# A nanobody against nucleoid-associated protein AEYBE204_06485

The target was nucleoid-associated protein AEYBE204_06485, from Pseudomonadota.

Target sequence: MDLNALMKQAQAVQQKFAEAQEKMNEVTVTGEAGAGLVSVELKGAGVLVKMHIDPSLLTPDEGEVLIDLIVAAHADARKKLDEASSKLMKEAAGPLGNMPNLPKLF

Starting nanobody, numbered sequentially rather than by an antibody scheme: EVQLVESGGRLVRTGGSLRLSCAASGSISSIYAMGWFRQAPGKEREVVALIITSTGRTWHADFVKGRFTISRDNAKNTVYLQMNSLKPEDTAVYYCAAEDLALVKTYWGQGTQVTVSS

The predicted pose of the binder on its target:
């Protein structure tokens, strides 16, 4: 492999990572807890863009249950987002996807 | 990894009482909530009551408030549903469920039939 071919391969890999980052910015996931009584929607690097709370939790008596369910729904969404990031990174790296020094998308 | 076994479902008359039990076993350390769900014939499954395992805080659906009470015996890893003032509309298969925070997974029992006669 000559030096010019090696440089072209490196540039192609860098472009694939940039494309993966752009795709990741548009990913949304929904996390749920309490049988769907609470859900959260995260986008990209983890921006909270939407939340649903069942009206039965919107009373003073239910505040601590609500907080517990929000934490759990966020954990669910965070895990899904991490899985999406890992998948996009592997797809962008192709044969190099299992190398230990791959950059994280976020 | 988590197994849930319900018991206690049977035929009762309107106005009667019944207590359901759900025994949890297996890898239960990361279960943050347990609850009861029901599904009547031809209807969607609906949540009845929840209990947060670390604090014991409970939530009940409006259609059962004042009639049903969820509780937990931490020593036996068992969750109960005390059902009072039963109505024919409470006829359903009742399911126990457990939500795992670490695995982000819901475990379900096999269900127990409750039938309330007029």
């Amino acid at each position: 492999m000559d030096l010019n071919a090696l440089m072209k391969q490196a540039q192609a890999v860098q472009q694939k990572f940039a494309e993966a980052q752009e795709k990741m910015n548009e990913v949304t996931v929904t996390g749920e807890a309490g049988a769907g009584l609470v859900s959260v929607e995260l986008k990209g690097a983890g921006v909270l863009v939407k939340m649903h709370i069942d009206p039965s939790l919107l009373t003073p008596d239910e505040g601590e249950v609500l907080i517990d369910l929000i934490v759990a729904a966020h954990a669910d969404a965070r895990k899904k987002l991490d899985e999406a990031s890992s998948k996009l990174m592997k797809e962008a790296a192709g044969p190099l996807g299992n190398m230990p020094n791959l950059p994280k998308l976020f | 990894e988590v197994q849930l076994v319900e018991s206690g479902g049977r035929l009762v008359r309107t106005g009667g009482s019944l207590r359901l039990s759900c025994a949890a076993s297996g890898s239960i350390s990361s279960i943050y909530a347990m609850g009861w769900f029901r599904q009547a014939p031809g209807k969607e499954r609906e949540v009845v009551a929840l209990i947060i395992t670390s604090t014991g805080r409970t939530w009940h659906a409006d259609f059962v408030k004042g009639r049903f009470t969820i509780s937990r015996d931490n020593a036996k890893n068992t969750v109960y549903l005390q059902m009072n003032s039963l109505k024919p509309e409470d006829t359903a298969v009742y399911y126990c469920a457990a939500e795992d925070l670490a695995l982000v997974k819901t475990y379900w029992g096999q269900g127990t039939q409750v039938t309330v006669s007029s």

All structures and binding effects described here were computed by a prediction model, not measured in a laboratory.

## The three CDRs at the binding face

Step 1 introduced p.Ala33Val in CDR1, where the alanine had no lasting contact with the target. Predicted affinity increased, and the variant became the incumbent, the design on which further mutations were made. Val33 only grazed target Gly34 and Leu69, but binder Leu50, Ile52 and Glu99 gained contacts with target Leu37, Leu69 and Ala33, respectively. Contacts with target Glu62 and Asp76 were lost, so the larger side chain may have helped by reseating its neighbours.

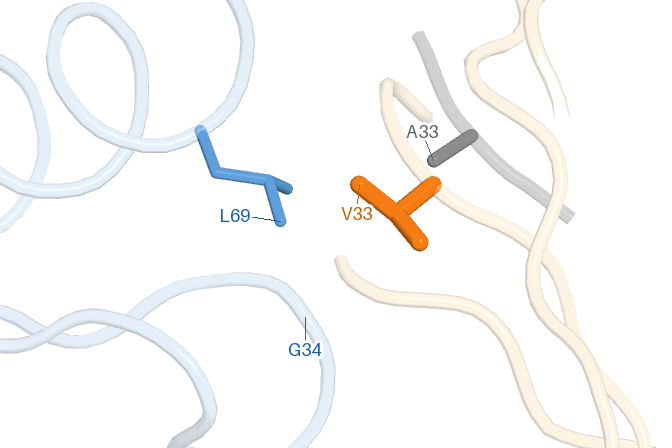
The p.Ala33Val site with target Gly34 and Leu69, showing the old side chain in gray, the new one in orange and target residues in blue. Dashes in these pictures mark polar contacts in a single prediction; the text counts only contacts that most of the models share.

Step 2 combined p.Ile52Thr + p.Leu101Arg. Ile52 in CDR2 had rested against target Asp68 and Leu69, and Leu101 in CDR3 against target Ala72. Predicted affinity decreased sharply, and no reliable binding arrangement emerged. Both mutations put polar groups where hydrocarbon had met the target's helix, and either could have been responsible.

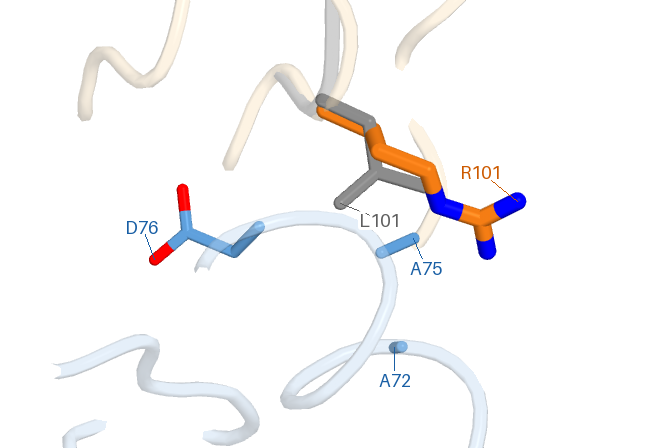
The p.Leu101Arg mutation, laid onto the earlier pose, with target Ala72, Ala75 and Asp76.

Step 3 tested p.Trp59Lys + p.Leu101Ala. Trp59 in CDR2 had lain against target Leu37 and Ser56 and hydrogen-bonded to the serine, while binder Leu101 had covered target Ala72. A large decrease in predicted affinity followed. The nanobody could not be placed with confidence, plausibly because it had lost so much hydrophobic surface.

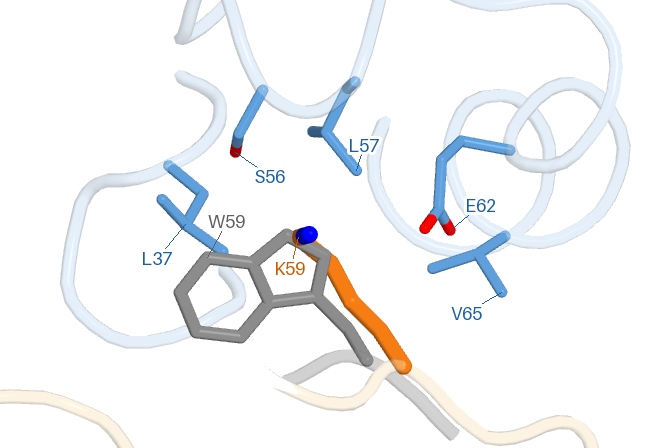
The p.Trp59Lys site with target Leu37, Ser56, Leu57, Glu62 and Val65.

Step 4 paired p.Tyr32Leu + p.Arg57His. Tyr32 in CDR1 had touched target Ala72. Arg57 in CDR2 had lain along target Glu64 and Val65, forming salt bridges to Glu64 and Asp68. Predicted affinity was essentially unchanged, and the incumbent stayed. Leu32 still reached Ala72, His57 hydrogen-bonded to both acids, and binder Ile52 and Trp59 gained contact with Val65. These interactions may have offset the lost salt bridges.

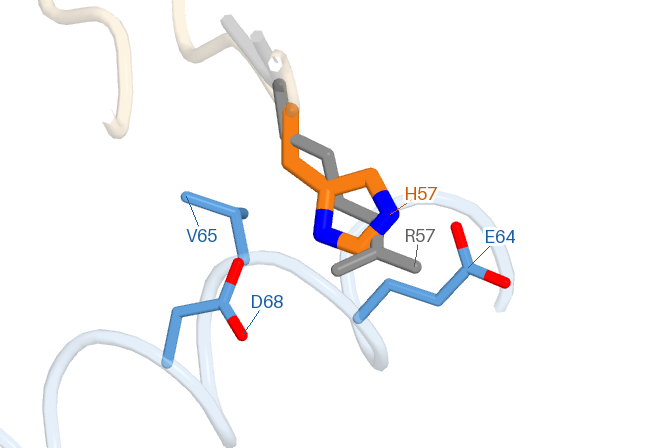
The p.Arg57His site with target Glu64, Val65 and Asp68.

Step 5 made p.Ser54Asp at a CDR2 position without a persistent target contact. Predicted affinity held steady, and the mutation was not kept. The aspartate found no partner either, which probably explained the indifference to its charge.

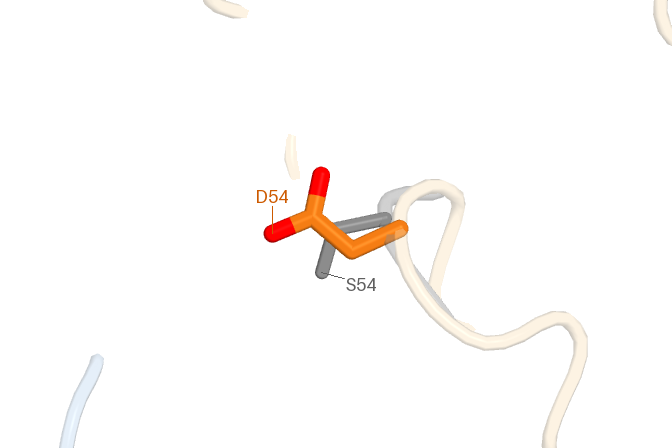
The p.Ser54Asp site, with no target residue close enough to draw.

Step 6 took p.Tyr32Leu alone, replacing the ring that touched target Ala72. Predicted affinity decreased, and the binding geometry became uncertain. Since the same leucine had been tolerated in step 4, His57 may have compensated there, although the contacts did not establish how.

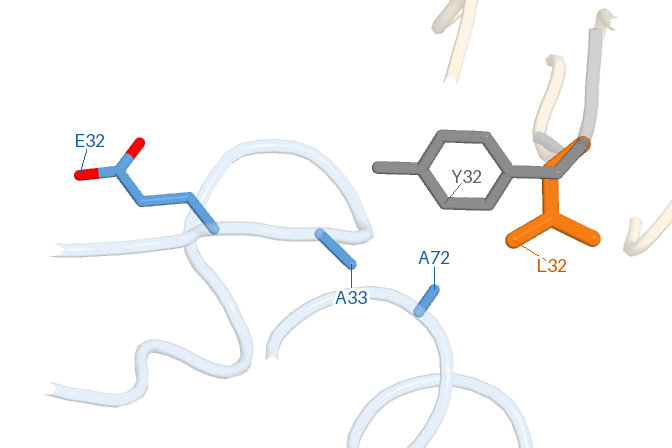
The p.Tyr32Leu site with target Glu32, Ala33 and Ala72.

## CDR3 and CDR2 along the target's helix

Step 7 introduced p.Val104Thr in CDR3, where valine had leaned on target Lys79 and Lys80. There was no appreciable change in predicted affinity, so the incumbent kept its valine. Threonine, similar in shape but carrying a hydroxyl, preserved both contacts and also reached target Asp76, without evident benefit in this background.

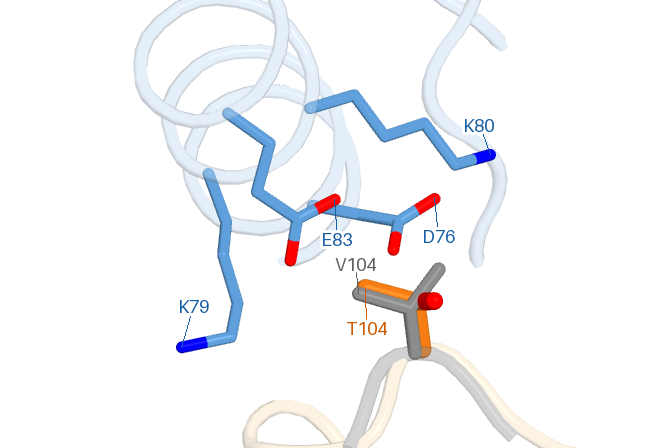
The p.Val104Thr site with target Asp76, Lys79, Lys80 and Glu83.

Step 8 combined p.Ile52Val + p.Ala102Glu. Binder Ile52 had contacted target Asp68 and Leu69, and Ala102 in CDR3 had made a backbone hydrogen bond to target Lys79. The pair increased predicted affinity and was carried into the new incumbent. Val52 retained only the Asp68 contact, and Glu102 just brushed Lys79. Attraction between the glutamate and the lysine was a plausible contributor, but the contacts offered no clear explanation, and neither mutation was tested alone.

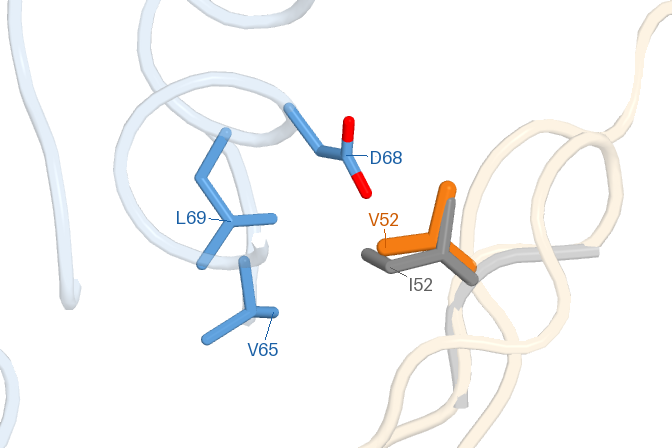
The p.Ile52Val site with target Val65, Asp68 and Leu69.

Step 9 changed the same positions with p.Val52Leu + p.Glu102Lys, replacing the valine against target Asp68 and the glutamate near target Lys79. Predicted affinity decreased steeply, leaving no dependable model of the complex. Leucine branches farther from the backbone than valine or isoleucine and may have fitted poorly. The new lysine may also have been repelled by Lys79.

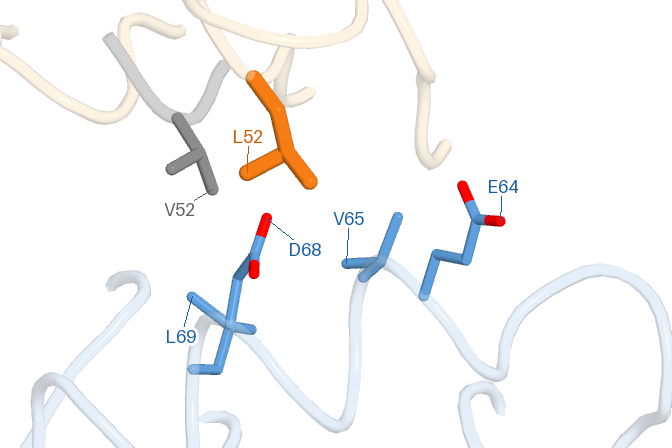
The p.Val52Leu site with target Glu64, Val65, Asp68 and Leu69.

Step 10 repeated p.Ser54Asp on the newer incumbent, whose serine still lacked a regular target partner. Again predicted affinity stayed about level, and serine was retained. Asp54 made no stable contact, consistent with a position outside the interface.

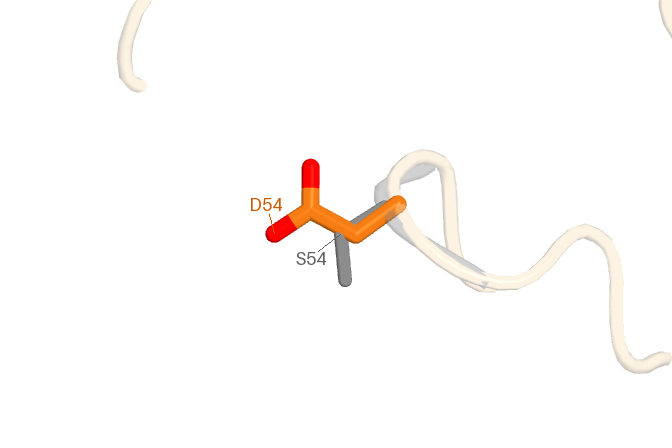
The p.Ser54Asp mutation in the newer background, with no target residue within drawing range.

## Around target Asp68 and the Gly34 loop

Step 11 tested p.Glu99Phe + p.Glu102Lys in CDR3. Glu99 had sat against target Ala33 and Gly34 and hydrogen-bonded to the backbone of Gly34 and Ala35, while Glu102 had lightly touched target Lys79. The result was a large decrease in predicted affinity, with no trustworthy placement. Phenylalanine could not have accepted those hydrogen bonds, but Lys102, shared with step 9, could also have caused the loss.

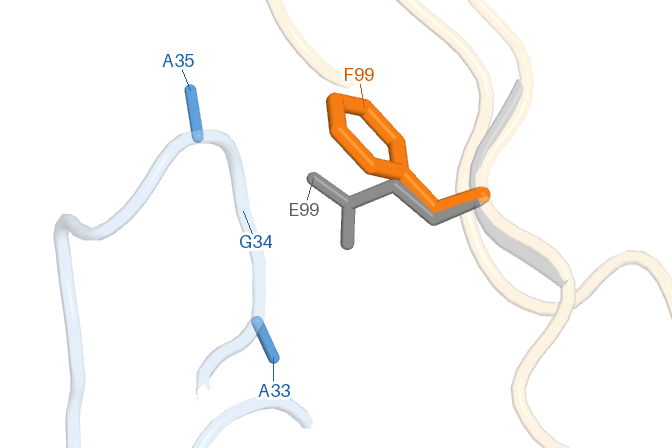
The p.Glu99Phe mutation, laid onto the earlier pose, with target Ala33, Gly34 and Ala35.

Step 12 made p.Thr55Gly in CDR2, where threonine had both touched target Asp68 and hydrogen-bonded to it. This single mutation greatly decreased predicted affinity and left the bound arrangement unresolved. The likely causes were the missing side chain at Asp68 and a more flexible loop.

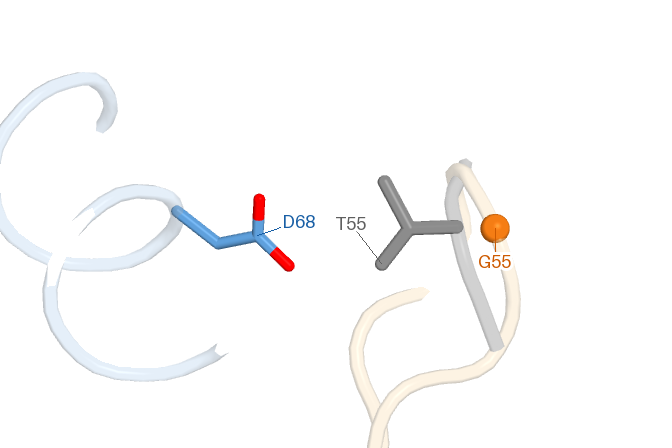
The p.Thr55Gly mutation, laid onto the earlier pose, with target Asp68.

Step 13 introduced p.Val52Ala, shortening another side chain that met target Asp68. Predicted affinity again decreased sharply, and no convincing complex was found. With isoleucine and valine both accommodated here, alanine was probably too small to fill the space against the helix.

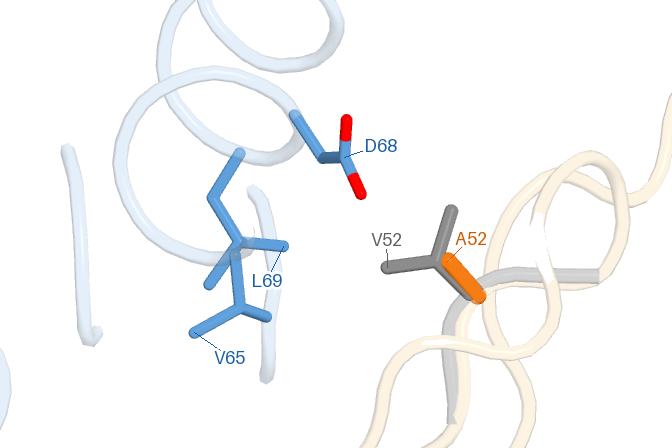
The p.Val52Ala mutation, laid onto the earlier pose, with target Val65, Asp68 and Leu69.

Step 14 paired p.Thr55Ser + p.Glu102Ala, altering the threonine bonded to target Asp68 and the glutamate beside target Lys79. Predicted affinity decreased, though less than with glycine at binder position 55. Ser55 kept the hydrogen bond but lost the packing, and Ala102 regained its backbone bond to Lys79. The missing methyl group, the missing charge or both may have been responsible.

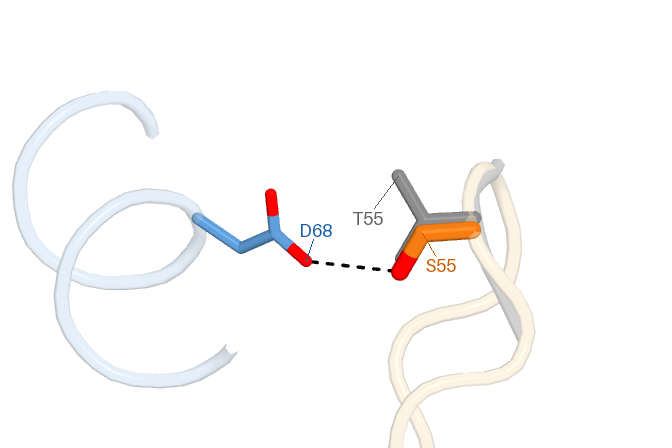
The p.Thr55Ser site with target Asp68.

Step 15 combined p.Arg57Tyr + p.Glu99Arg. Binder Arg57 had touched target Val65 and formed salt bridges with Glu64 and Asp68, while binder Glu99 had held the backbone of target Gly34 and Ala35. Predicted affinity decreased heavily, and the new contacts could not be read reliably. Tyrosine lacked the positive charge, and arginine's side chain donates hydrogen bonds where glutamate's had accepted them, so either anchor could have failed.

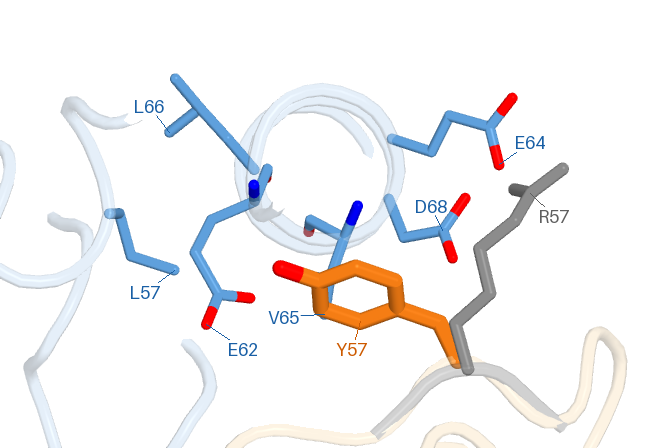
The p.Arg57Tyr mutation, laid onto the earlier pose, with target residues including Glu64, Val65 and Asp68.

## The flanks near target Lys79 and Ser56

Step 16 made p.Leu103Asp + p.Val104Thr in CDR3, still on the incumbent from step 8. Leu103 had no sustained target contact, and Val104 had rested on target Lys79 and Lys80. Predicted affinity increased, making this the incumbent. Thr104 added target Asp76, and binder Leu101 gained contact with target Ala75. Asp103 found no steady partner, but its charge may have suited the nearby lysines. Because threonine had made no difference in step 7, any benefit from it seemed to depend on the surrounding sequence.

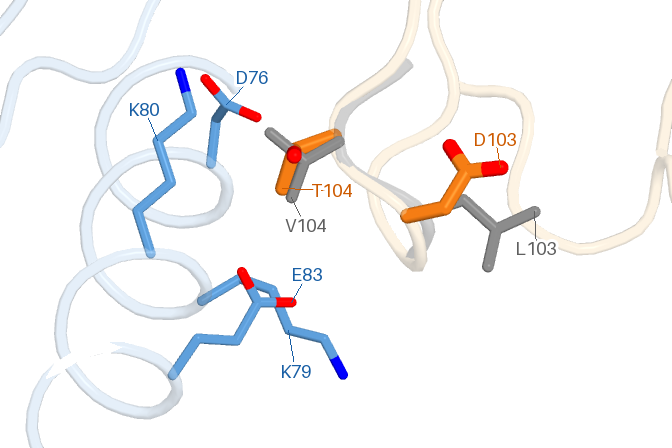
The p.Leu103Asp + p.Val104Thr sites with target Asp76, Lys79, Lys80 and Glu83.

Step 17 tested p.Trp59Ser. The tryptophan had covered target Leu37, Ser56 and Leu57 and hydrogen-bonded to Ser56. A large decrease in predicted affinity resulted. Ser59 instead hydrogen-bonded to target Glu62 and touched Val65, while Val47 in the binder's framework lost contact with target Ala35. A small polar residue apparently could not replace the broad ring against the leucines.

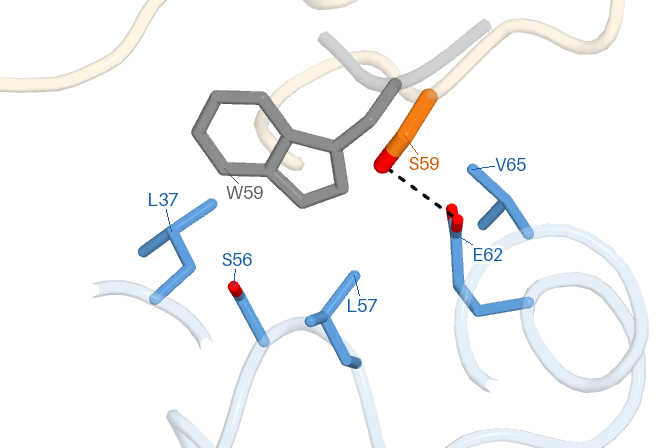
The p.Trp59Ser site with target Leu37, Ser56, Leu57, Glu62 and Val65.

Step 18 applied p.Thr104Val to the threonine lying against target Asp76, Lys79 and Lys80. Predicted affinity decreased, so threonine stayed. Valine kept the lysine contacts but lost Asp76. Read alongside step 7, this suggested that the hydroxyl mattered in the later background, perhaps because the acidic neighbours had changed how CDR3 sat.

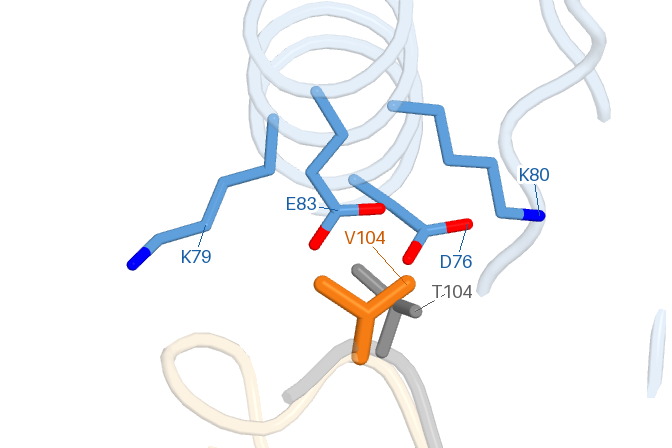
The p.Thr104Val site with target Asp76, Lys79, Lys80 and Glu83.

## The whole interface

The best design was the incumbent from step 16, carrying p.Ala33Val + p.Ile52Val + p.Ala102Glu + p.Leu103Asp + p.Val104Thr. Its predicted affinity had increased greatly over the start, and its interface was modelled with moderate confidence. In that model, binder Glu102 formed a salt bridge with target Lys79, and binder Lys65 formed another with target Glu62.

Final sequence: EVQLVESGGRLVRTGGSLRLSCAASGSISSIYVMGWFRQAPGKEREVVALIVTSTGRTWHADFVKGRFTISRDNAKNTVYLQMNSLKPEDTAVYYCAAEDLEDTKTYWGQGTQVTVSS

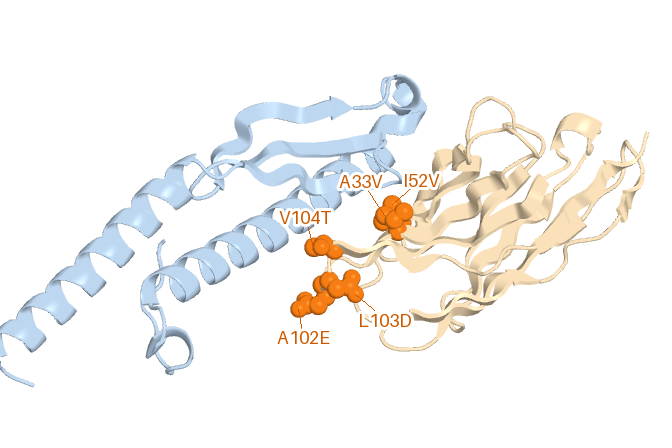
The final complex, with the target in pale blue, the binder in pale orange and side chains that differ from the start as orange spheres.

In CDR2, the predictions favored a large aromatic residue, Trp59, over target Leu37, Ser56 and Leu57. Around target Asp68 they favored valine or isoleucine at binder position 52, threonine at 55, and a hydrogen-bond donor at 57 that also reached target Glu64. Arginine served there, as did histidine when paired with Leu32. In CDR1, valine was preferred to alanine at 33, and tyrosine was the safer choice at 32.

The favored design gripped the backbone of the target's Gly34 and Ala35 with Glu99, surrounded by the hydrophobic binder residues Phe37, Val47 and Leu50. Its CDR3 laid Leu101 against the helix and placed an acidic pair at 102 and 103, followed by Thr104, near target Lys79 and Lys80. Support for the choices at 99 and 101 to 103 came only from contacts and combined mutations.

The predictions argued most clearly against stripping the side chains at binder positions 52, 55 or 59 down to alanine, glycine or serine, respectively. Positive charge at 99, 101 or 102 also looked worth avoiding, although it was never tested alone, and aspartate at 54 offered no gain.